Designing a minibinder against a DNA gyrase inhibitor from Rhodobacterales

Target sequence: MAMFPVHIRETSPRRLAALRHTGSFEEIGATFGQICQILEERSLLSQAGCMIGVYWDNPLLAPPGALHSHAGIDLPEAMEIAPPLEELRLSGGRHAVLQYTGPYSGLARAYRYFFSQWLPEAREIQAEGPLIEIYRNAAMETPSDQLVTEICVPLL

Starting binder: SIRKLLWAISFLSEDHNPHLMEHNPEARALYDEAKEIARNGGSPDAEERLREILKRLVELAKEAR

Structure prediction before any mutation:
Amino acid sequence: MAMFPVHIRETSPRRLAALRHTGSFEEIGATFGQICQILEERSLLSQAGCMIGVYWDNPLLAPPGALHSHAGIDLPEAMEIAPPLEELRLSGGRHAVLQYTGPYSGLARAYRYFFSQWLPEAREIQAEGPLIEIYRNAAMETPSDQLVTEICVPLL
Amino acid sequence: SIRKLLWAISFLSEDHNPHLMEHNPEARALYDEAKEIARNGGSPDAEERLREILKRLVELAKEAR
């Protein structure tokens, strides 16, 4: 029984302006706010693409408040990334892409479904690399039950 | 642009930062003001006000840590 749609895709490389975030998943929003404030001060926010969470730890296993991650935002190659922002490059490649629709409080169910059910049933093997969340629409403009988040997990 | 500023402010919403909105009436009021600006289509001052809102919300979020 498929709780969430999952498709295997070859993802493209991305260049992100990023800040490190250590803390709970629920607190990463402040780090995204900091990136956006810096980019706005540098007159670059209008050029930015998607906002992307990059997670170096499994969100189901990390202690609350101890998740190692980057908050990142797509930025064109021509645009300078200067401190305190870091350049983070994602290589792309073969990924399982889970489409989650709903409030961010429900993302834990999507991860549980993916790792406990979809991955074993598809007979796929997770590759090395971060877990990636791509936020496809904004809470300011979208009811919580219509928020779309793509969870991208690298595959061998 | 106004759309990018509104998206940035969304990351400080209840959905992404519930602790801030639950415990800070100033943050709630600022977020509600941004929503009103979005609904009204923006005045000539809207971008500048949204920049001020974003800056203040980021400060409040840092203080809440």

All structures and binding outcomes here come from computed predictions of the interface, and none is measured.

Trial 1. Ser10 to Asp, in the binder's first helix, gives a much poorer predicted binder than the starting design, which remains the reference. Serine lies against target Ala138, Ala139 and Met140 and hydrogen-bonds to the Met140 backbone. Aspartate keeps all this and also bonds to the Ala139 backbone, but binder Asp15 loses its hydrogen bond to target Ser144. Burying a charge may cost more than the added bond returns.

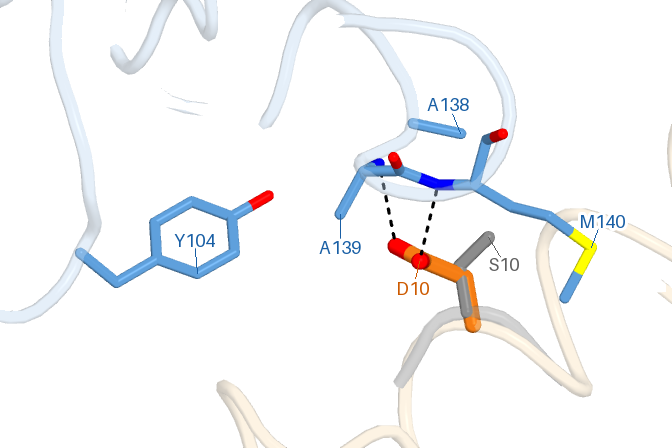
Ser10 to Asp beside target Ala138, Ala139 and Met140, with the old side chain gray, the new one orange and target residues blue. In every panel, a dashed line is a polar contact in that particular model; the text follows the consensus of the predictions, so the two can differ.

Trial 2. Leu6 to Trp and Ala34 to Trp together make a much poorer predicted binder. Trp6 rests on target Met140 as leucine does, while Trp34, in the third helix, loses alanine's light touch on it. Binder Ile9 also leaves Met140, and Ser10 loses its hydrogen bond there. The large rings may crowd the residues around this methionine.

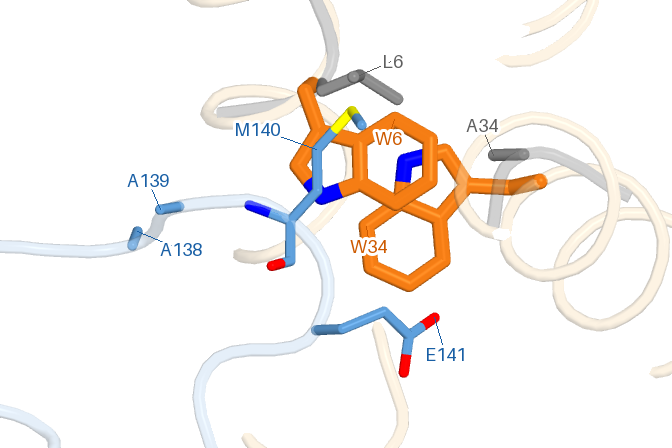
Leu6 to Trp and Ala34 to Trp, with target Ala138 to Glu141.

Trial 3. With Phe11 to Leu and Ala34 to Asp, the design is a much poorer predicted binder. No reliable bound arrangement emerges, so the new contacts are unknown. In the reference, Phe11 reaches from the first helix to target Gly29, Phe32, Met51 and Tyr135. Leucine may fit that hydrophobic patch badly, or aspartate may be unwelcome near target Met140.

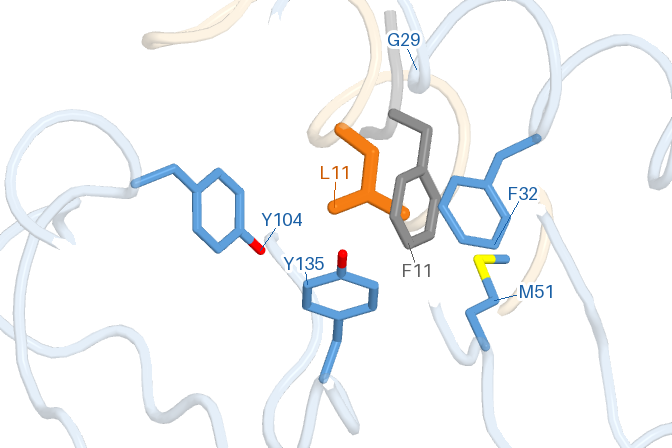
Phe11 to Leu, with target Gly29, Phe32, Met51 and Tyr135.

Trial 4. His16 to Phe and Leu54 to Ser also yield a much poorer predicted binder. The model cannot place it on the target with confidence. Phenylalanine cannot make the side-chain hydrogen bond that links loop residue His16 to target Tyr104, and serine offers little of the surface that Leu54, in the fourth helix, lays against target Cys36 and Gln37. Either loss could matter.

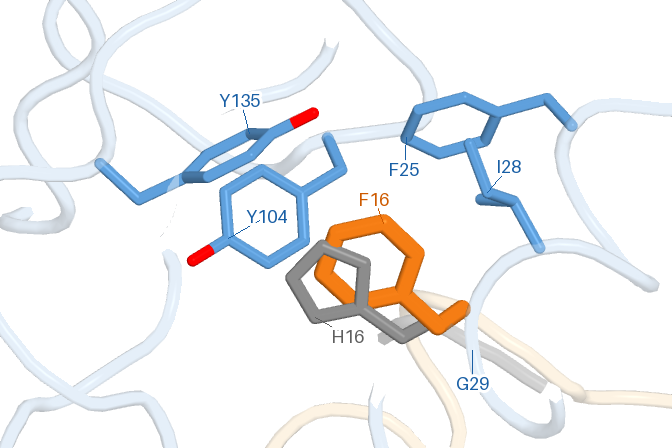
His16 to Phe, with target Ile28, Gly29, Tyr104 and Tyr135.

Trial 5. Changing Asn17 to Asp and Arg51 to Trp produces a much poorer predicted binder. Tryptophan spreads over target Gln37, Glu40 and Glu41 but gives up arginine's salt bridge to Glu40. In the loop, Asn17 grazes target Glu26 and Ala30, and aspartate grazes only Glu26. Both changes make the binder more negative near target glutamates, a plausible cause.

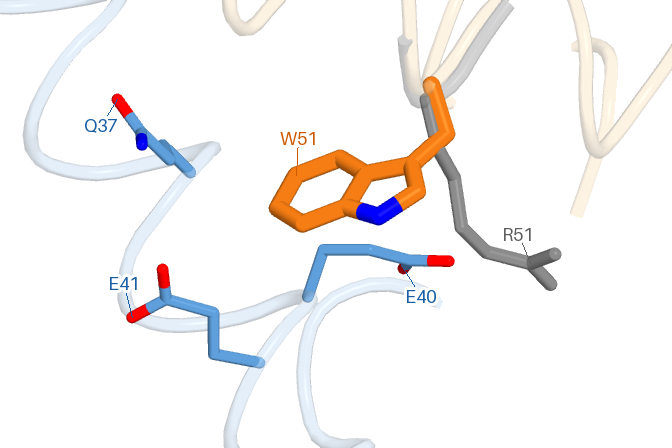
Arg51 to Trp, with target Gln37, Glu40 and Glu41.

Trial 6. Asp15 to Ser, Arg51 to His and Val58 to Leu result in a poorer predicted binder. Leu58 extends valine's contact with target Gly33 and Gln34 to Ala30 and Gln37. However, Ser15 lacks aspartate's hydrogen bond to target Ser144, and His51 meets target Glu40 and Glu41 without a salt bridge. The lost polar links may outweigh the added packing.

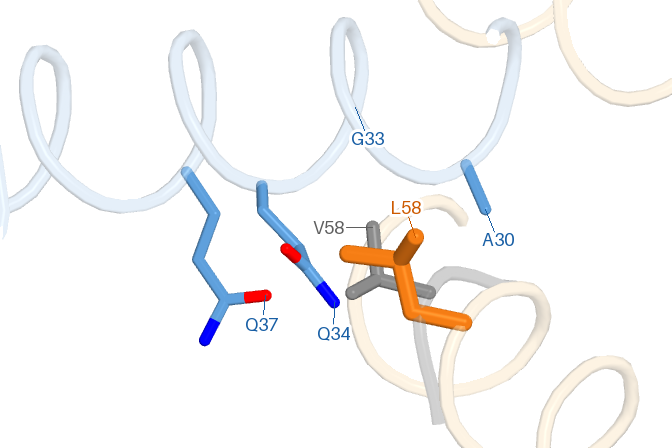
Val58 to Leu, with target Ala30, Gly33, Gln34 and Gln37.

Trial 7. Phe11 to Met with Asn17 to Gln makes a better predicted binder, and this design becomes the reference. Methionine covers the same target residues as phenylalanine, Gly29, Phe32, Met51 and Tyr135, so the patch does not require a ring. Glutamine settles against target Glu27, where the shorter asparagine only brushes Glu26 and Ala30. Flexibility at 11 or reach at 17 could explain the gain.

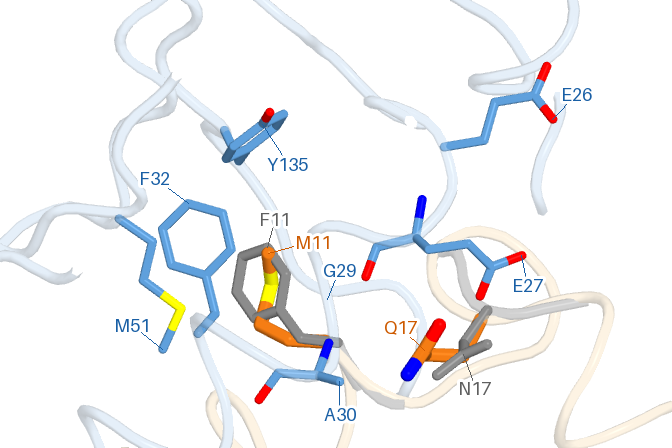
Phe11 to Met and Asn17 to Gln, with target Glu27, Gly29, Phe32, Met51 and Tyr135.

Trial 8. Ser10 to Asp, now on the new reference, gives a poorer predicted binder. Aspartate again keeps serine's contacts and adds a hydrogen bond to the backbone of target Ala139, this time with no loss elsewhere. The contacts alone do not explain the drop, but both trials of this change suggest that the site prefers a small neutral group.

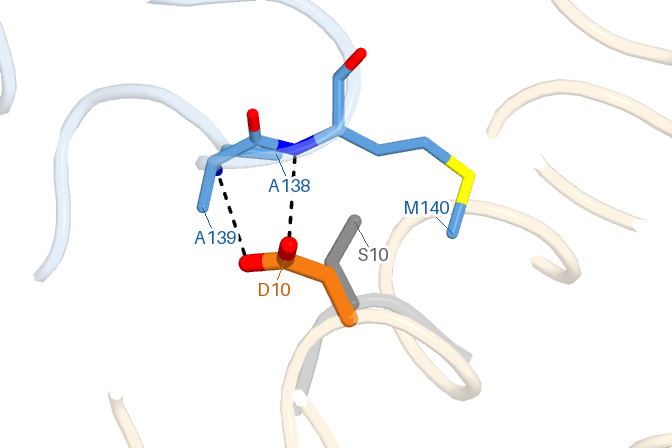
Ser10 to Asp, with target Ala138, Ala139 and Met140.

Trial 9. Val58 to Asn alone gives a better predicted binder and is carried forward. Valine simply rests on target Gly33 and Gln34, whereas asparagine stays on Gly33 and hydrogen-bonds to its backbone and to Gln37. The binder's loop adjusts too: Asp15 bonds to the backbone of target Tyr104, and His16 and Gln17 to that of Gly29, although His16 loses its bond to Tyr104. A small amide seems well matched to this polar face of the target helix.

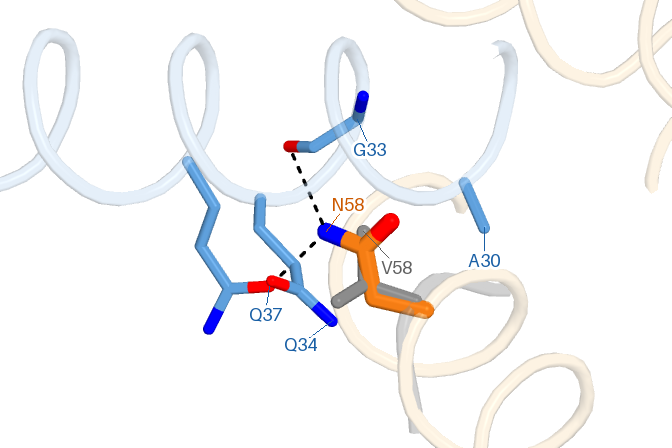
Val58 to Asn, with target Ala30, Gly33, Gln34 and Gln37.

Trial 10. A design with Ala34 to Met, Lys55 to Arg and Lys62 to Leu is a much poorer predicted binder. Arg55 meets target Gln37 as lysine does, and position 62 still only skims target Gln34. The clearer difference is around target Met140, which Ala34 contacts in the reference and Met34 does not. Binder Ile9 leaves it too, and Ser10 slips off target Ala138 and Ala139, suggesting little room at 34.

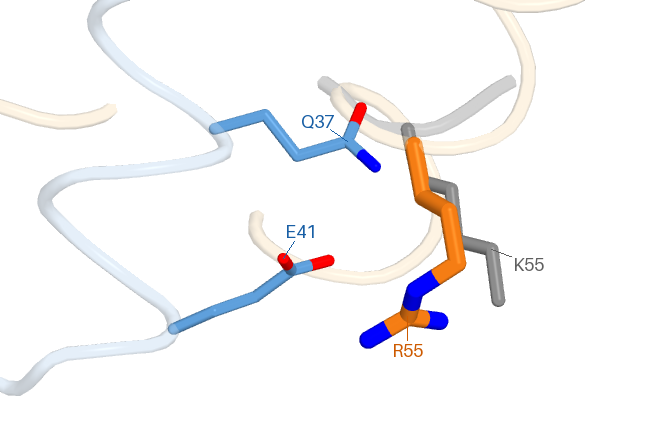
Lys55 to Arg, with target Gln37 and Glu41.

Trial 11. Ser1 to Pro, Pro18 to Asp and Ala38 to Ile leave a much poorer predicted binder. Pro18, in the second helix, lies on target Glu26, while aspartate sits close to Glu27, where like charges may repel. Ile38 loses alanine's faint contact with target Met140, and position 1 remains marginal. Binder Asp15 also parts from target Ser144 and Leu147.

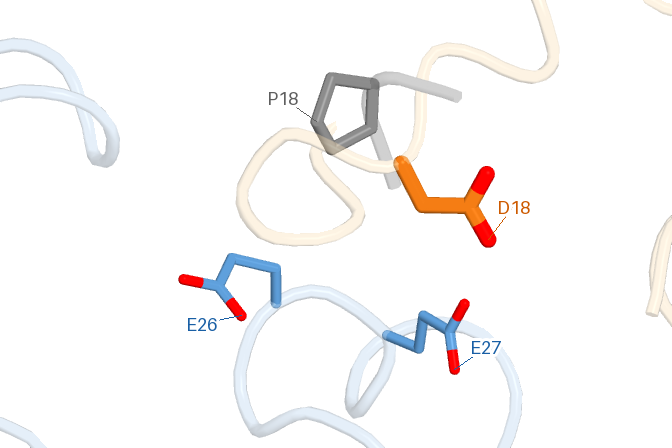
Pro18 to Asp, with target Glu26 and Glu27.

Trial 12. The pair Ser1 to Gly and Leu12 to Ala makes a much poorer predicted binder. Either residue at position 1 hardly reaches target Ser46. Leu12 sits on target Ala30, but alanine only grazes Gly29 and Gly33, and binder Asp15 loses its bond to target Ser144. Such small target residues probably need a longer binder side chain to fill the space above them.

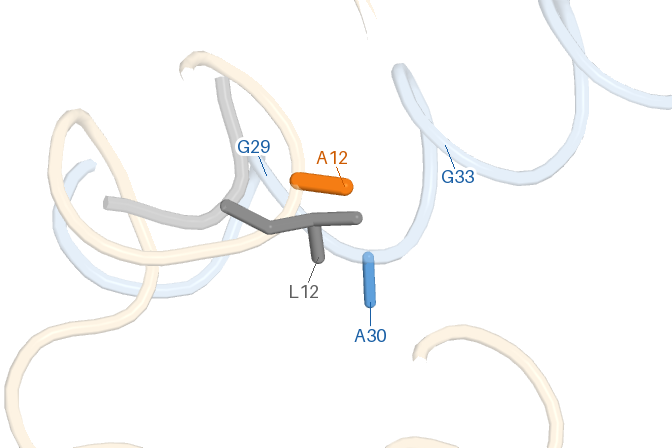
Leu12 to Ala, with target Gly29, Ala30 and Gly33.

Trial 13. Gln17 to Met, Pro18 to Asn and Lys62 to Glu add up to a much poorer predicted binder. In the reference, Gln17 hydrogen-bonds to target Glu27 and the backbone of Gly29 and Ala30. Methionine has no amide and makes only glancing contact, while Asn18 loses proline's hold on target Glu26. Glu62 gains a hydrogen bond to target Gln34, apparently too little to offset the loosened loop.

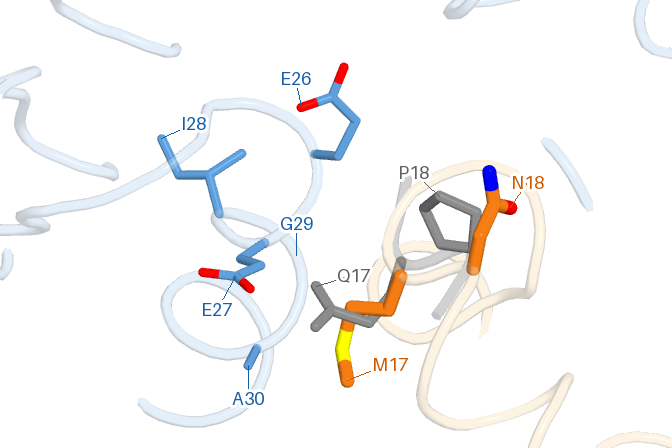
Gln17 to Met and Pro18 to Asn, with target Glu26 to Ala30.

Trial 14. Combining Leu6 to Gln, Pro18 to Arg and Lys62 to Leu gives a much poorer predicted binder. Polar Gln6 retains little of leucine's contact with target Met140, and binder Ser10 loses its bond there. Arg18 finds no steady partner despite the nearby target glutamates, so proline's shape may matter more than charge. Position 62 stays at the fringe of target Gln34.

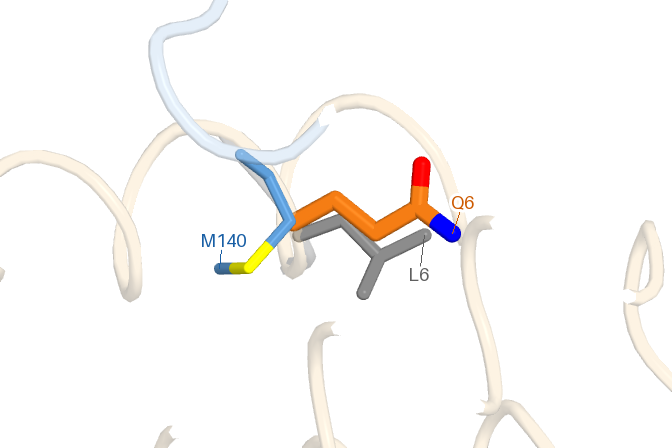
Leu6 to Gln, with target Met140.

Trial 15. With Ser10 to Ile, Leu12 to Tyr and Ala34 to Trp, the result is a much poorer predicted binder. The complex is too uncertain for its contacts to be read. All three changes add bulk where the reference already touches the target, at Ala138 to Met140 for Ser10, Ala30 for Leu12 and Met140 for Ala34. Crowding is a likely cause, though its source is unresolved.

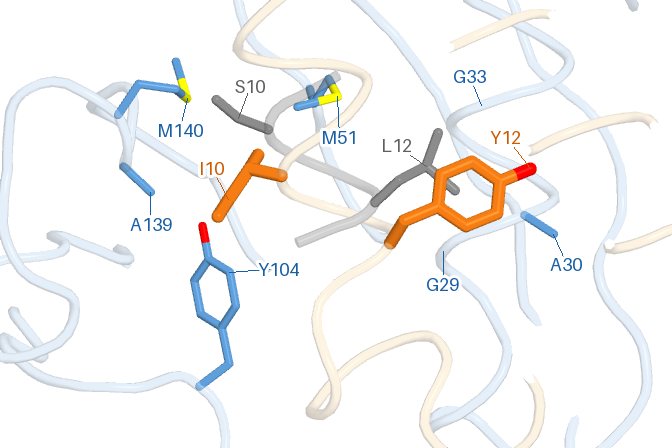
Ser10 to Ile and Leu12 to Tyr, with target Gly29, Ala30, Ala139 and Met140.

Trial 16. Trp7 to Glu, Asp15 to Glu and Arg65 to Gln make a better predicted binder, and all three enter the reference. Trp7 covers target Met51, Asn137 and Ala138, yet glutamate only brushes Met51 and Ala138. Glu15 keeps aspartate's hydrogen bonds to target Ser144 and the Tyr104 backbone, and its contact with Leu147. Gln65 just reaches target Ala30, where arginine has no steady contact. Binder Lys4 and His16 gain bonds to the backbone of target Gly49 and Ile28, respectively. The binder may seat better overall, but no single change can be credited.

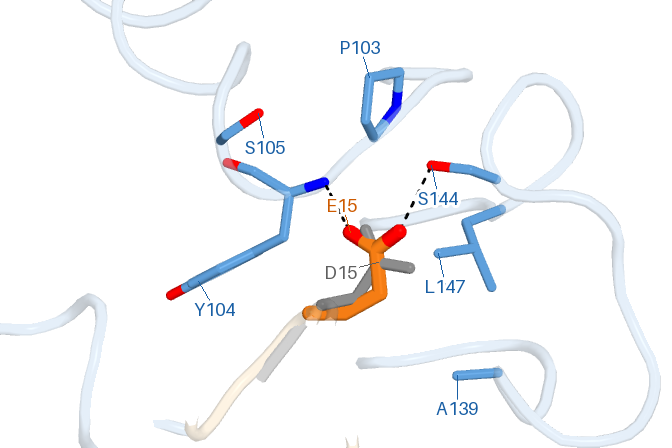
Asp15 to Glu, with target Tyr104, Ser144 and Leu147.

Trial 17. Ala34 to Glu with Glu47 to Arg is a much poorer predicted binder. In the fourth helix, Arg47 replaces a like-charge approach to target Glu40 with a salt bridge, which would ordinarily help. Glu34 still touches target Met140, but binder Leu6 and Ile9 both lose it. Disruption of that hydrophobic cluster may mask any benefit from the arginine.

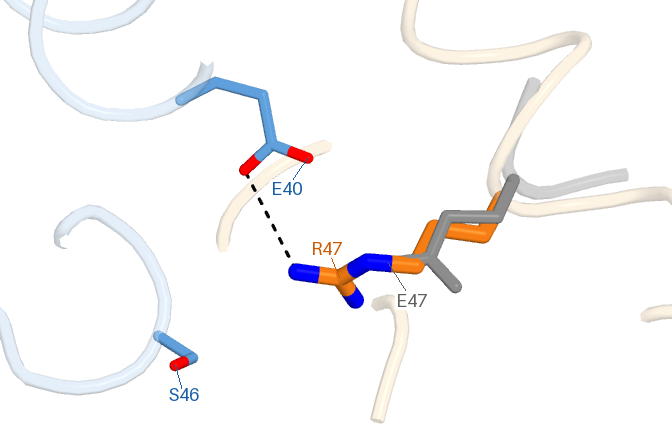
Glu47 to Arg, with target Glu40 and Ser46.

Trial 18. A poorer predicted binder comes from Leu12 to Asn, Leu54 to Met and Lys55 to Arg. Met54 keeps leucine's contacts with target Cys36 and Gln37 and adds Glu40, and Arg55 stays on Gln37. Asn12, however, loses the contact leucine now makes with target Gly29 and Ala30, and binder Glu15 loses its bond to target Ser144. As in trial 12, the missing leucine is a reasonable suspect.

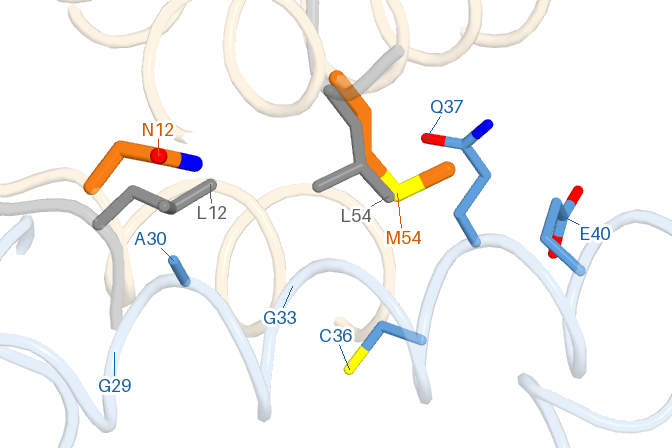
Leu54 to Met and Leu12 to Asn, with target Gly29, Ala30, Cys36, Gln37 and Glu40.

Trial 19. Met11 to Asn and Arg51 to Tyr give a poorer predicted binder. Asparagine keeps methionine's contact with target Phe32 and Met51 and adds Gly29, but misses Tyr135 and puts a polar group on a hydrophobic patch. Tyr51 hydrogen-bonds to target Glu41 at the expense of the Glu40 salt bridge. Either exchange could account for the decline.

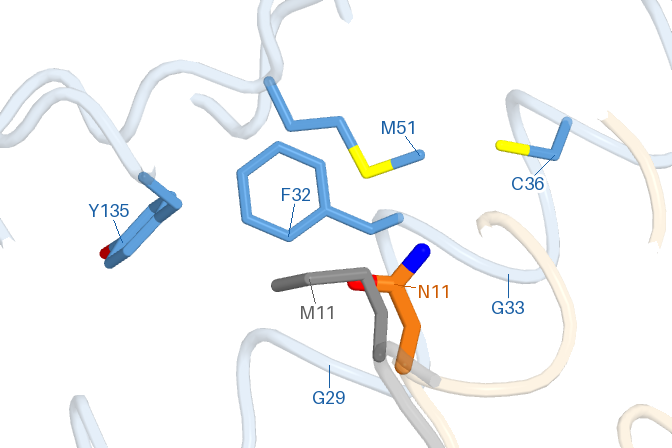
Met11 to Asn, with target Gly29, Phe32, Met51 and Tyr135.

The best design is the reference from trial 16, a much better predicted binder than the start, with a confidently modelled interface. It carries Trp7 to Glu, Phe11 to Met, Asp15 to Glu, Asn17 to Gln, Val58 to Asn and Arg65 to Gln.

Final binder: SIRKLLEAISMLSEEHQPHLMEHNPEARALYDEAKEIARNGGSPDAEERLREILKRLNELAKEAQ

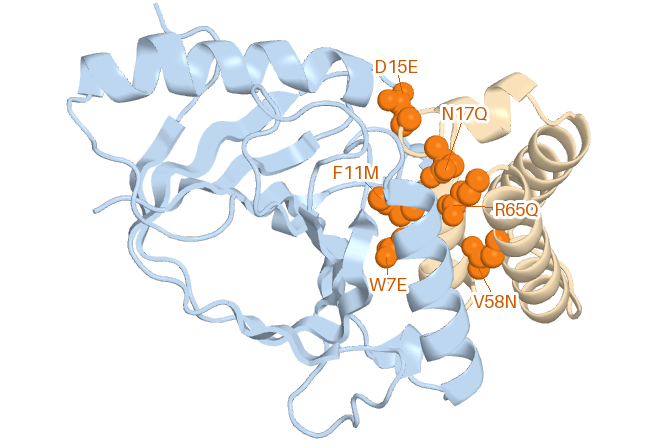
The whole final complex, with the target pale blue, the binder pale orange and side chains that differ from the start as orange spheres.

For this target, the predictions favor hydrophobic contacts of moderate size, edged with hydrogen bonds. Binder Met11 covers target Phe32, Met51 and Tyr135, Leu12 covers Gly29 and Ala30, and Leu54 meets Cys36 and Gln37. Binder Leu6, Ile9, Tyr31, Ala34 and Lys35 surround target Met140, with a small, neutral Ser10 bonding to its backbone. Tryptophan at binder position 7 is dispensable.

On the polar side, the favored design has an acid at 15 for target Ser144, His16 near target Tyr104, an amide at 17 for target Glu27 and the nearby backbone, and Pro18 beside it. Binder Lys4 bonds to the backbone of target Ala48 and Gly49, Arg51 pairs with target Glu40, and Asn58 bonds to target Gly33 and Gln37.

The predictions argue against aspartate at binder position 10, enlarging Ala34, and replacing Leu12, Pro18 or Arg51 with the residues tried. Only the cost of Asp10 and the benefit of Asn58 are seen in isolation, so the other preferences are inferences from combined changes. A new hydrogen bond or salt bridge does not by itself ensure better predicted binding, particularly when contacts around target Met140 or Ser144 are lost.